# Designing an antibody Fv against a DUF1844 domain-containing protein

The target was a DUF1844 domain-containing protein from the Cyanobacteriota/Melainabacteria group.

Target sequence: MRNDSDTNIAVPIAQDRLQGLEQELLAAETKYGLQSGEAGLALMALVEFLQTRPGNEERIKRLNERIDEIYEIYKAACEE

Starting Fv, with VH and VL each numbered sequentially: VH: QVQLQQSGAELMKPGASVKISCKATGYDVEDRLMAWVKQRPGHGLEWIGEILPKLPFLNYNEKFKGKATFTADTSSNTAYMQLSSLTSEDSAVYYCARYNTKEDSLDYWGQGTTLTVSS VL: DIQMTQTTSSLSASLGDRVTISCRASQDVNNKLNWYQQKPDGTVKLLIYYASKLASGVPSRFSGSGSGTDYSLTISNLEQEDIATYFCQQKNIFRSTFGGGTKLEIK

Predicted complex (target, then binder):
């Protein structure tokens, strides 16, 4: 059962945290590329945060699809 | 035959830095992810992170960001992990291990390097 | 982070016994679960990958099972060289965690 102090404080902090994670993803994509491992790490951080909040199931699915694609690229780069 | 040979045991004072080496034979160190793992006495294994040298790609466990730094030297086929600002909590055995992408596993391990940090 | 729990930290058994070591994940790891053997001298080798697949060169008396959050390593016909600590590991995309280990002793 959620308490009142969590409700009153958490909402503004959660929006700031979400915006920061989205900005970090954009920065990684810009500097290293959309399919870079750095973008993958930023995507994973964003998914981890969204999983703590309800109502994000479809967005999480699409982000995980991007993460899977990036990981396959990295796995292919490792194979001889 | 794949083999990972690590540098020898280290005795260090708090505040110092140490660099542990992991020399690969039987494959090119730049072509595979190399993981680093920590084991304190009486504790389990902790995954520190991994490096893919050819890109490069560096992936640190958040707990070890600022503590561990991975590098590799392709000319000597050797991976390195530097640990900075040592404390007694850094006393542990450290392993390097090669990642196998088909198995998603660590298929070859170094012999371990014992680090003791004491005043 | 996904936590991997091996609740039994130490286990004693007799030669020839069948031993089962358990590993529980804090969330579904979709069979991306590996088992490692660490001998008393510190050497580590892969035993099982993808929950149930036997690594090259590992005796068939070792087997892995489980799904979802609950996984097991079974050693049949326990031998003296099986004295070791056994670790589970999950490897999810760009992240990995190990269990705390289960030390196996022969009585």
């Amino acid at each position: 059962m959620r308490n009142d102090s969590d409700t009153n404080i958490a909402v503004p902090i959660a929006q700031d945290r979400l915006q920061g994670l989205e900005q970090e993803l954009l920065a990684a994509e810009t500097k290293y590329g959309l399919q870079s491992g750095e973008a993958g790490l930023a995507l994973m951080a964003l998914v981890e945060f969204l999983q703590t909040r309800p109502g994000n199931e479809e967005r999480i699915k699409r982000l995980n699809e991007r993460i899977d694609e990036i990981y396959e690229i990295y796995k292919a780069a490792c194979e001889e | 035959q794949v083999q990972l040979q690590q540098s020898g045991a280290e005795l260090m004072k708090p505040g110092a830095s140490v660099k542990i080496s992991c020399k690969a034979t039987g494959y090119d160190v730049e072509d595979r992810l190399m993981a680093w793992v920590k084991q304190r006495p009486g504790h389990g294994l902790e995954w520190i992170g991994e490096i893919l040298p050819k890109l490069p790609f560096l992936n640190y466990n958040e707990k070890f960001k600022g503590k561990a730094t991975f590098t590799a030297d392709t000319s000597s086929n050797t991976a390195y992990m530097q640990l900075s600002s040592l404390t007694s909590e850094d006393s542990a055995v450290y392993y390097c291990a090669r990642y196998n992408t088909k198995e998603d596993s660590l298929d070859y391990w170094g012999q371990g390097t014992t680090l003791t940090v004491s005043s | 982070d996904i936590q991997m729990t091996q609740t039994t930290s130490s286990l004693s058994a007799s030669l020839g016994d069948r031993v089962t070591i358990s590993c529980r994940a804090s969330q579904d790891v979709n069979n991306k679960l590996n088992w490692y053997q660490q001998k008393p001298d510190g050497t580590v080798k892969l035993l099982i990958y993808y929950a149930s697949k036997l690594a090259s060169g590992v005796p068939s008396r070792f087997s892995g099972s489980g799904s979802g959050t609950d996984y097991s390593l079974t050693i049949s016909n326990l031998e003296q060289e099986d004295i070791a600590t056994y670790f589970c590991q999950q490897k999810n995309i760009f992240r990995s965690t190990f269990g705390g280990g289960t030390k196996l002793e022969i009585k």

All structures and effects on binding described here were computed, and none was tested experimentally.

## Round 1: VH Phe57 to Ile

Changing VH Phe57 to Ile in CDR-H2 was predicted to be very harmful. The phenylalanine had rested against target Gly37, Leu41 and Tyr74, whereas the mutant could not be placed reliably on the target. Isoleucine is also hydrophobic, so the broad, flat shape of the ring probably mattered. The starting design was kept.

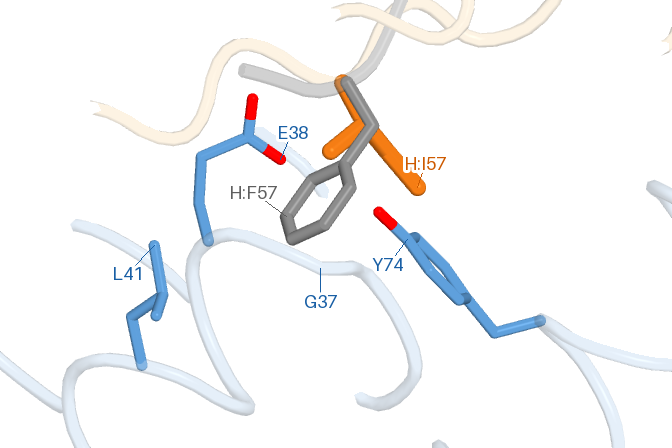
VH Phe57 to Ile near target Gly37, Glu38, Leu41 and Tyr74, with the old side chain in gray, the new one in orange and target residues in blue. The close-ups each come from a single predicted structure, whose polar contacts are dashed; the text follows the consensus of the predictions, so the two can differ.

## Round 2: VH Tyr99 to Val

VH Tyr99 to Val, in CDR-H3, was predicted to be harmless, though it offered no gain and was not adopted. The tyrosine had formed a hydrogen bond with target Tyr71, while valine made no lasting contact. That bond apparently contributed little, as can happen when water is an equally good partner.

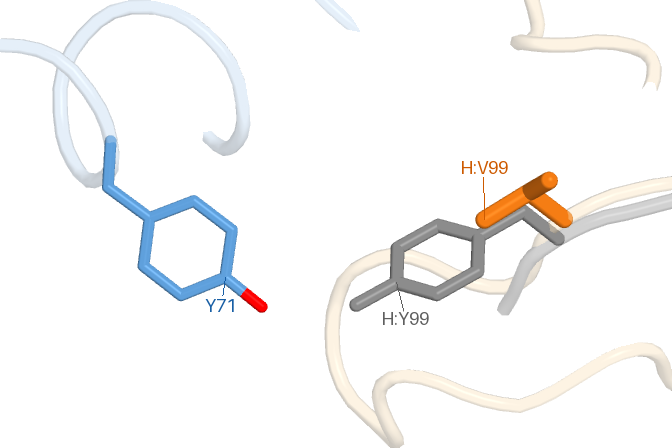
VH Tyr99 to Val beside target Tyr71.

## Round 3: VH Lys54 to Ser and VL Arg95 to Ser

Together, VH Lys54 to Ser and VL Arg95 to Ser were predicted to be severely harmful and were discarded. In CDR-H2, the lysine had hydrogen-bonded to the backbone of target Ala77. In CDR-L3, the arginine had lain against target Met44 and formed a salt bridge with Glu48.

The mutant gave no dependable complex. Serine lacks the reach and charge of either residue, and removing two positive charges may have been costly against an acidic target, but their shares could not be separated.

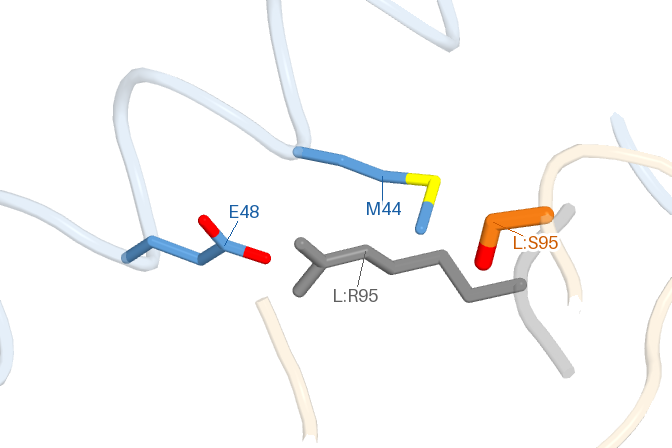
VL Arg95 to Ser near target Met44 and Glu48.

## Round 4: VH Leu55 to His and VH Thr101 to Ile

The pairing of VH Leu55 to His in CDR-H2 with VH Thr101 to Ile in CDR-H3 was predicted to be harmful. VH residue 55 exchanged its contact with target Tyr74 for one with Ala77. VH residue 101 kept target Lys75, left Cys78 and reached Tyr71 and Tyr74, while VL Phe94 gained target Ile67.

New contacts thus did not guarantee a better fit. Losing the leucine's packing or the threonine's hydroxyl may have outweighed them. Neither mutation was kept.

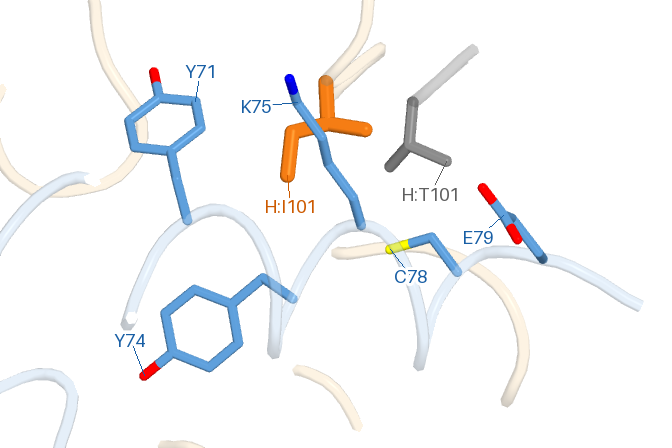
VH Thr101 to Ile among target Tyr71, Tyr74, Lys75, Cys78 and Glu79.

## Round 5: VL Ile93 to Phe

In CDR-L3, VL Ile93 to Phe was predicted to be helpful. Isoleucine had contacted target Ile67 and Tyr71, and phenylalanine kept both while extending to Met44 and Asp68. The larger ring probably covered more of this mostly hydrophobic helical surface. The mutant became the best design so far.

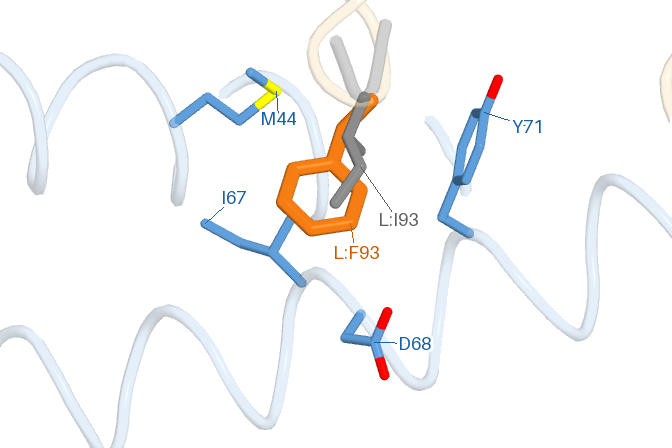
VL Ile93 to Phe with target Met44, Ile67, Asp68 and Tyr71.

## Round 6: VH Asn59 to Val and VH Thr101 to Gln

VH Asn59 to Val in CDR-H2, combined with VH Thr101 to Gln, was predicted to be strongly harmful. Both positions kept their partners: target Leu41 for the first, and Lys75 and Cys78 for the second.

The losses appeared in CDR-L3, where VL Phe93 parted from target Asp68, VL Phe94 from Tyr71 and VL Arg95 from Met44. The altered VH side chains may have shifted how the whole Fv sat. Both were dropped.

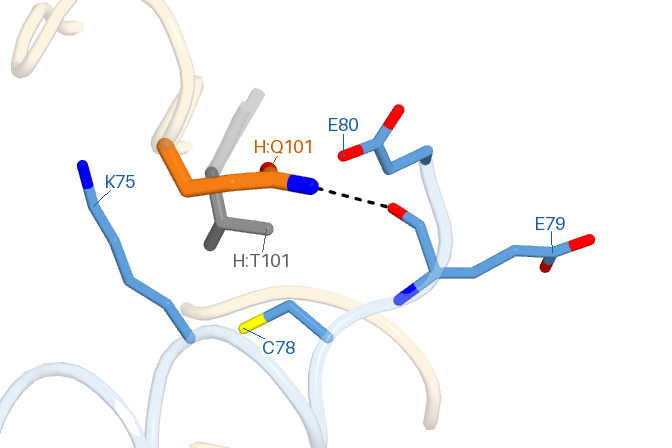
VH Thr101 to Gln near target Lys75, Cys78, Glu79 and Glu80.

## Round 7: VH Pro56 to Met and VL Phe94 to Arg

Introducing VH Pro56 to Met and VL Phe94 to Arg was predicted to be very harmful. The CDR-H2 proline had only grazed target Glu38, but the CDR-L3 phenylalanine had nestled between helices, against target Gly40, Leu41, Met44, Ile70, Tyr71 and Tyr74.

No reliable binding arrangement emerged, and the pair was rejected. Putting a charge into that hydrophobic site was the likelier cause, although it was not tried alone.

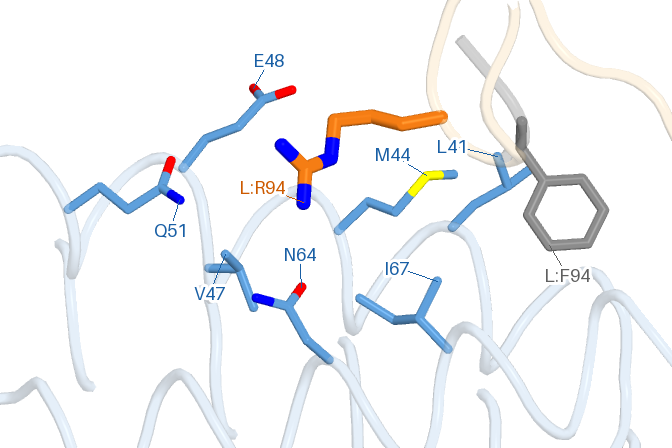
VL Phe94 to Arg with nearby target residues, including Leu41, Met44, Glu48 and Ile67.

## Round 8: VH Asp31 to Trp and VL Phe94 to Tyr

VH Asp31 to Trp together with VL Phe94 to Tyr was predicted to be highly harmful, so neither was retained. The aspartate, in CDR-H1, had just brushed target Cys78, and the mutant had no trustworthy placement.

Tyrosine adds only a hydroxyl to phenylalanine, but a snug hydrophobic site may offer that group neither room nor a partner. The bulky tryptophan could also have been responsible.

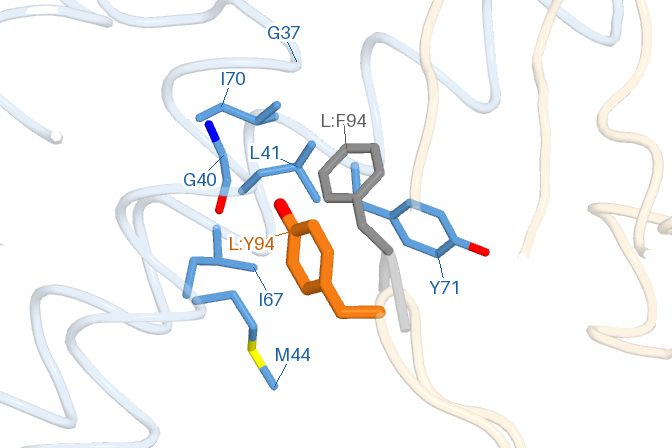
VL Phe94 to Tyr amid target residues including Gly40, Leu41, Met44, Ile70 and Tyr71.

## Round 9: VH Glu50 to Gly

On its own, VH Glu50 to Gly was predicted to be severely harmful. This CDR-H2 glutamate had made only marginal contact with target Tyr74, yet without it the complex could not be modeled with confidence. So slight a contact did not explain the result; perhaps the side chain supported neighboring loops, or glycine made the backbone too flexible. Glutamate stayed.

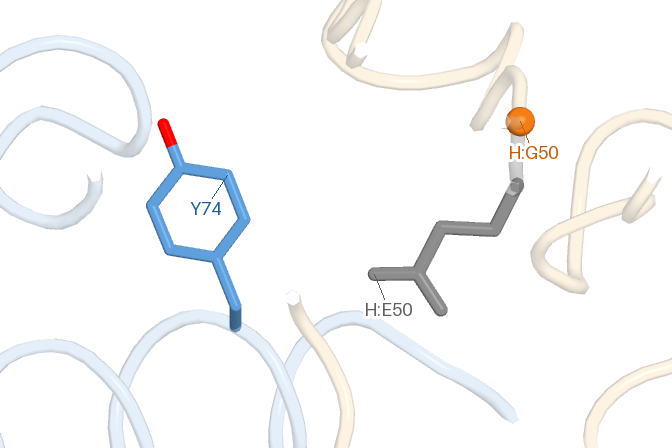
VH Glu50 to Gly near target Tyr74.

## Round 10: VH Asp31 to Gly and VL Lys53 to Asn

The combination of VH Asp31 to Gly and VL Lys53 to Asn was predicted to be helpful. In place of the aspartate's faint contact with target Cys78, glycine formed a backbone-to-backbone hydrogen bond with target Glu79. VL residue 53, in CDR-L2, had no persistent contact in either form.

Removing a negative charge and freeing the backbone may have let CDR-H1 approach the target's acidic C-terminus, though the VL mutation could have contributed indirectly. Both entered the best design so far.

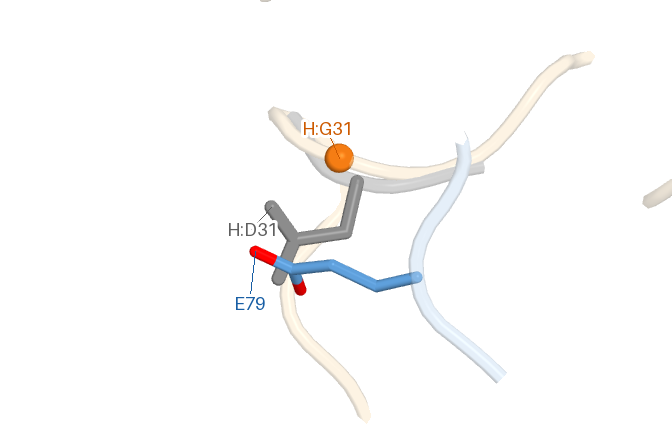
VH Asp31 to Gly beside target Glu79.

## Round 11: VH Arg32 to Tyr

VH Arg32 to Tyr, in CDR-H1, was predicted to be harmful. In the best design so far, the arginine lay along target Glu79 and Glu80, hydrogen-bonding to the backbone of the former and forming a salt bridge with the latter. Tyrosine still touched Glu79 and bonded to the Glu80 backbone, but the salt bridge was gone. A neutral ring seemed less suited to this acidic tail, and arginine was retained.

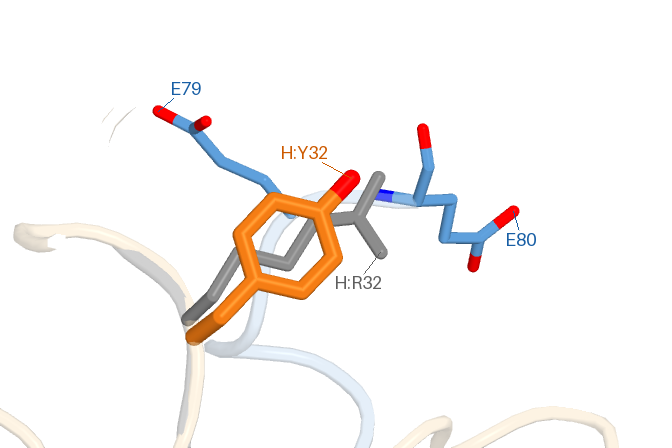
VH Arg32 to Tyr with target Glu79 and Glu80.

## Round 12: VL Ala55 to Gln

The CDR-L2 mutation VL Ala55 to Gln was predicted to be harmless. Neither side chain engaged the target consistently, which probably explained the lack of effect. It was not carried forward.

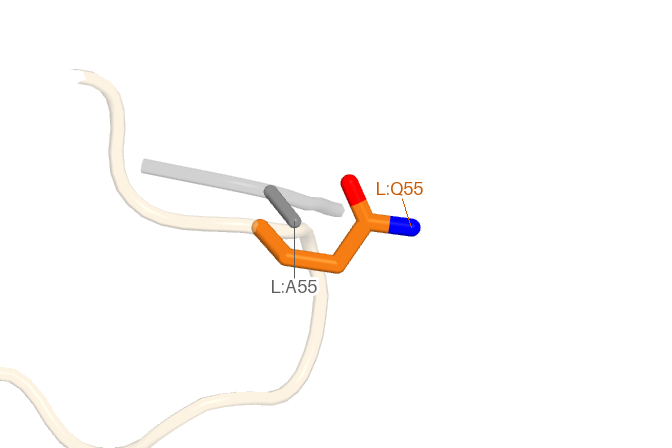
VL Ala55 to Gln, with no target residue close enough to be drawn.

## Round 13: VH Arg32 to Asn and VH Asn100 to Tyr

Made together, VH Arg32 to Asn and VH Asn100 to Tyr were predicted to be harmless. The new asparagine gave up the arginine's bonds and only skimmed target Glu79 and Glu80, while the CDR-H3 tyrosine turned a glancing contact with Glu80 into real packing.

Elsewhere, VH Glu50 gained a hydrogen bond to target Tyr74, and VH Lys54 gained contact with Ala77 and a salt bridge to Glu79. VH Leu52 lost target Tyr74. Gains and losses may have balanced, suggesting that the arginine could be compensated for. The pair was not adopted.

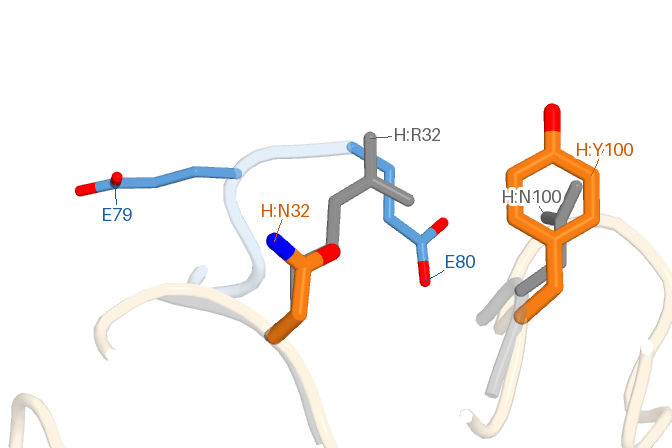
VH Arg32 to Asn and VH Asn100 to Tyr near target Glu79 and Glu80.

## Round 14: VH Arg32 to His and VH Leu33 to Phe

Two adjacent CDR-H1 mutations, VH Arg32 to His and VH Leu33 to Phe, were predicted to be harmful. Histidine preserved the contacts with target Glu79 but lost Glu80, which formed a salt bridge with VH Lys102 instead. Phenylalanine kept the leucine's contact with target Tyr74 and added Cys78. The loss of arginine, crowding by the larger ring, or both may have been to blame, and the pair was set aside.

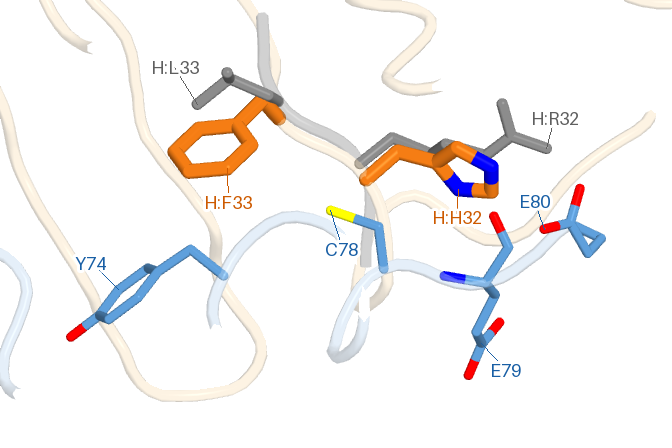
VH Arg32 to His and VH Leu33 to Phe with target Tyr74, Cys78, Glu79 and Glu80.

## Round 15: VL Ala55 to Gln and VL Asn92 to Val

VL Ala55 to Gln, now paired with VL Asn92 to Val, was predicted to be harmless. The glutamine again made no stable contact, and the CDR-L3 valine, like the asparagine before it, only brushed target Met44. Extra hydrophobicity apparently counted for little at this distance. The best design so far was unchanged.

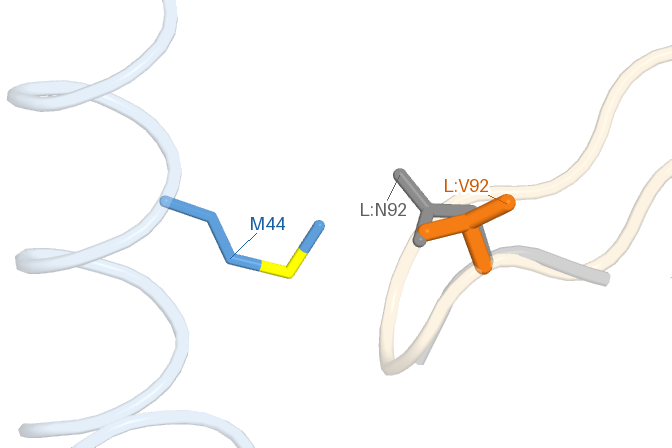
VL Asn92 to Val near target Met44.

## Round 16: VH Arg32 to Phe and VH Phe57 to Ile

Combining VH Arg32 to Phe with VH Phe57 to Ile was predicted to be very harmful. It removed both the charge facing target Glu79 and Glu80 and the ring covering Gly37, Glu38, Leu41 and Tyr74, leaving no credible complex. The isoleucine alone had done comparable damage in round 1, so little could be learned about the new phenylalanine. Neither was kept.

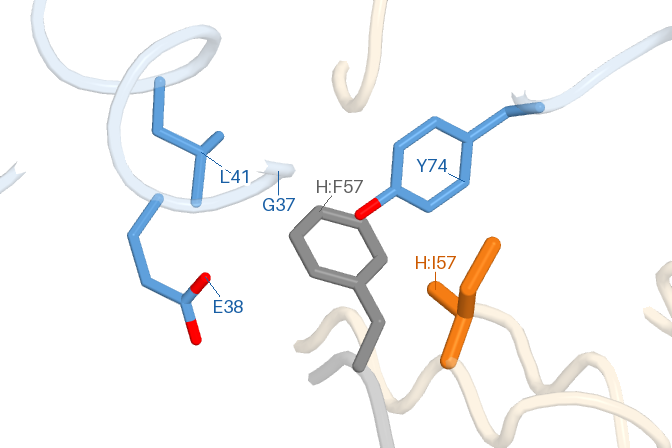
VH Phe57 to Ile beside target Gly37, Glu38, Leu41 and Tyr74.

## Round 17: VL Asn30 to Ser

In CDR-L1, VL Asn30 to Ser was predicted to be harmless. It exchanged one small polar residue for another at a position with no sustained target contact, and it was not taken up.

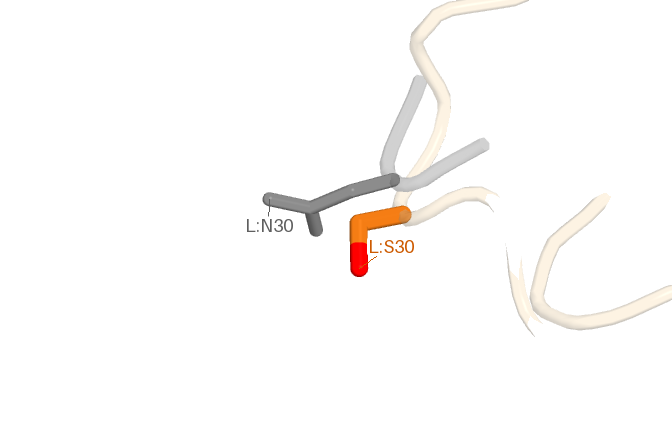
VL Asn30 to Ser, with no target residue near enough to be shown.

## Round 18: VH Leu33 to Val and VH Pro56 to Asn

VH Leu33 to Val with VH Pro56 to Asn was predicted to be helpful, and both were kept. Valine packed against target Tyr74 as leucine had, and asparagine grazed Glu38 as proline had. VH Asp104 even lost its hydrogen bond to target Tyr71. The contacts did not explain the gain; a smaller side chain or a less constrained CDR-H2 may have eased the fit.

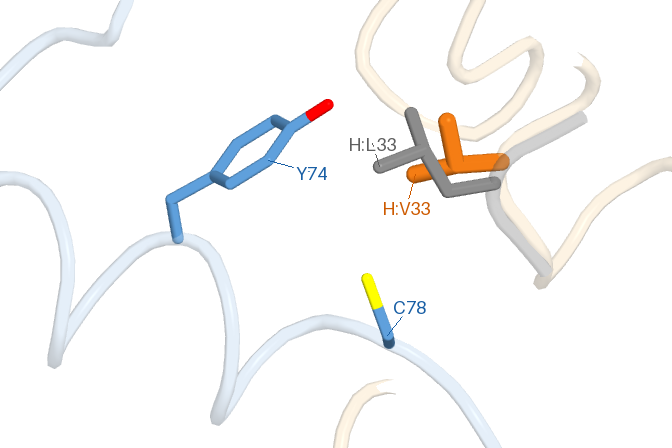
VH Leu33 to Val near target Tyr74 and Cys78.

## The best design overall

The round 18 design was the best, predicted to bind far better than the starting Fv through a confidently modeled interface. It carried VH Asp31 to Gly, VH Leu33 to Val, VH Pro56 to Asn, VL Lys53 to Asn and VL Ile93 to Phe.

Final sequences: VH: QVQLQQSGAELMKPGASVKISCKATGYDVEGRVMAWVKQRPGHGLEWIGEILPKLNFLNYNEKFKGKATFTADTSSNTAYMQLSSLTSEDSAVYYCARYNTKEDSLDYWGQGTTLTVSS VL: DIQMTQTTSSLSASLGDRVTISCRASQDVNNKLNWYQQKPDGTVKLLIYYASNLASGVPSRFSGSGSGTDYSLTISNLEQEDIATYFCQQKNFFRSTFGGGTKLEIK

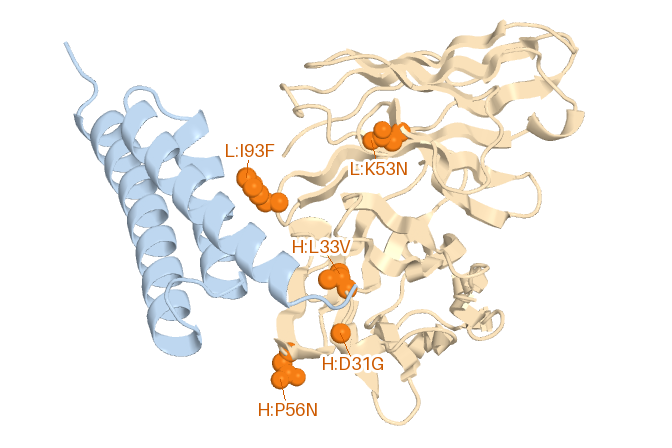
The whole final complex, with the target in pale blue, the binder in pale orange and side chains that differ from the start as orange spheres.

## What this target wants from a binder

The predictions favored aromatic rings on the helical surface formed by target Leu41, Met44, Ile67, Ile70, Tyr71 and Tyr74. Phenylalanine beat isoleucine at both VH 57 and VL 93. VL Phe94 sat centrally, and its more polar replacements fared badly, though always alongside another mutation.

Near the target's acidic C-terminus, the models favored VH Gly31 bonding to the Glu79 backbone, with VH Arg32 and the small VH Val33 beside it. The arginine still contacted Glu79 and Glu80 in the final model, although without its salt bridge. At the other edge, VL Arg95 paired with target Glu48.

The predictions argued against rings at VH 32, larger side chains at VH 101 and shortening both VH Lys54 and VL Arg95, though most of this evidence came from paired mutations. They also favored keeping VH Glu50, despite how little of the target it touched.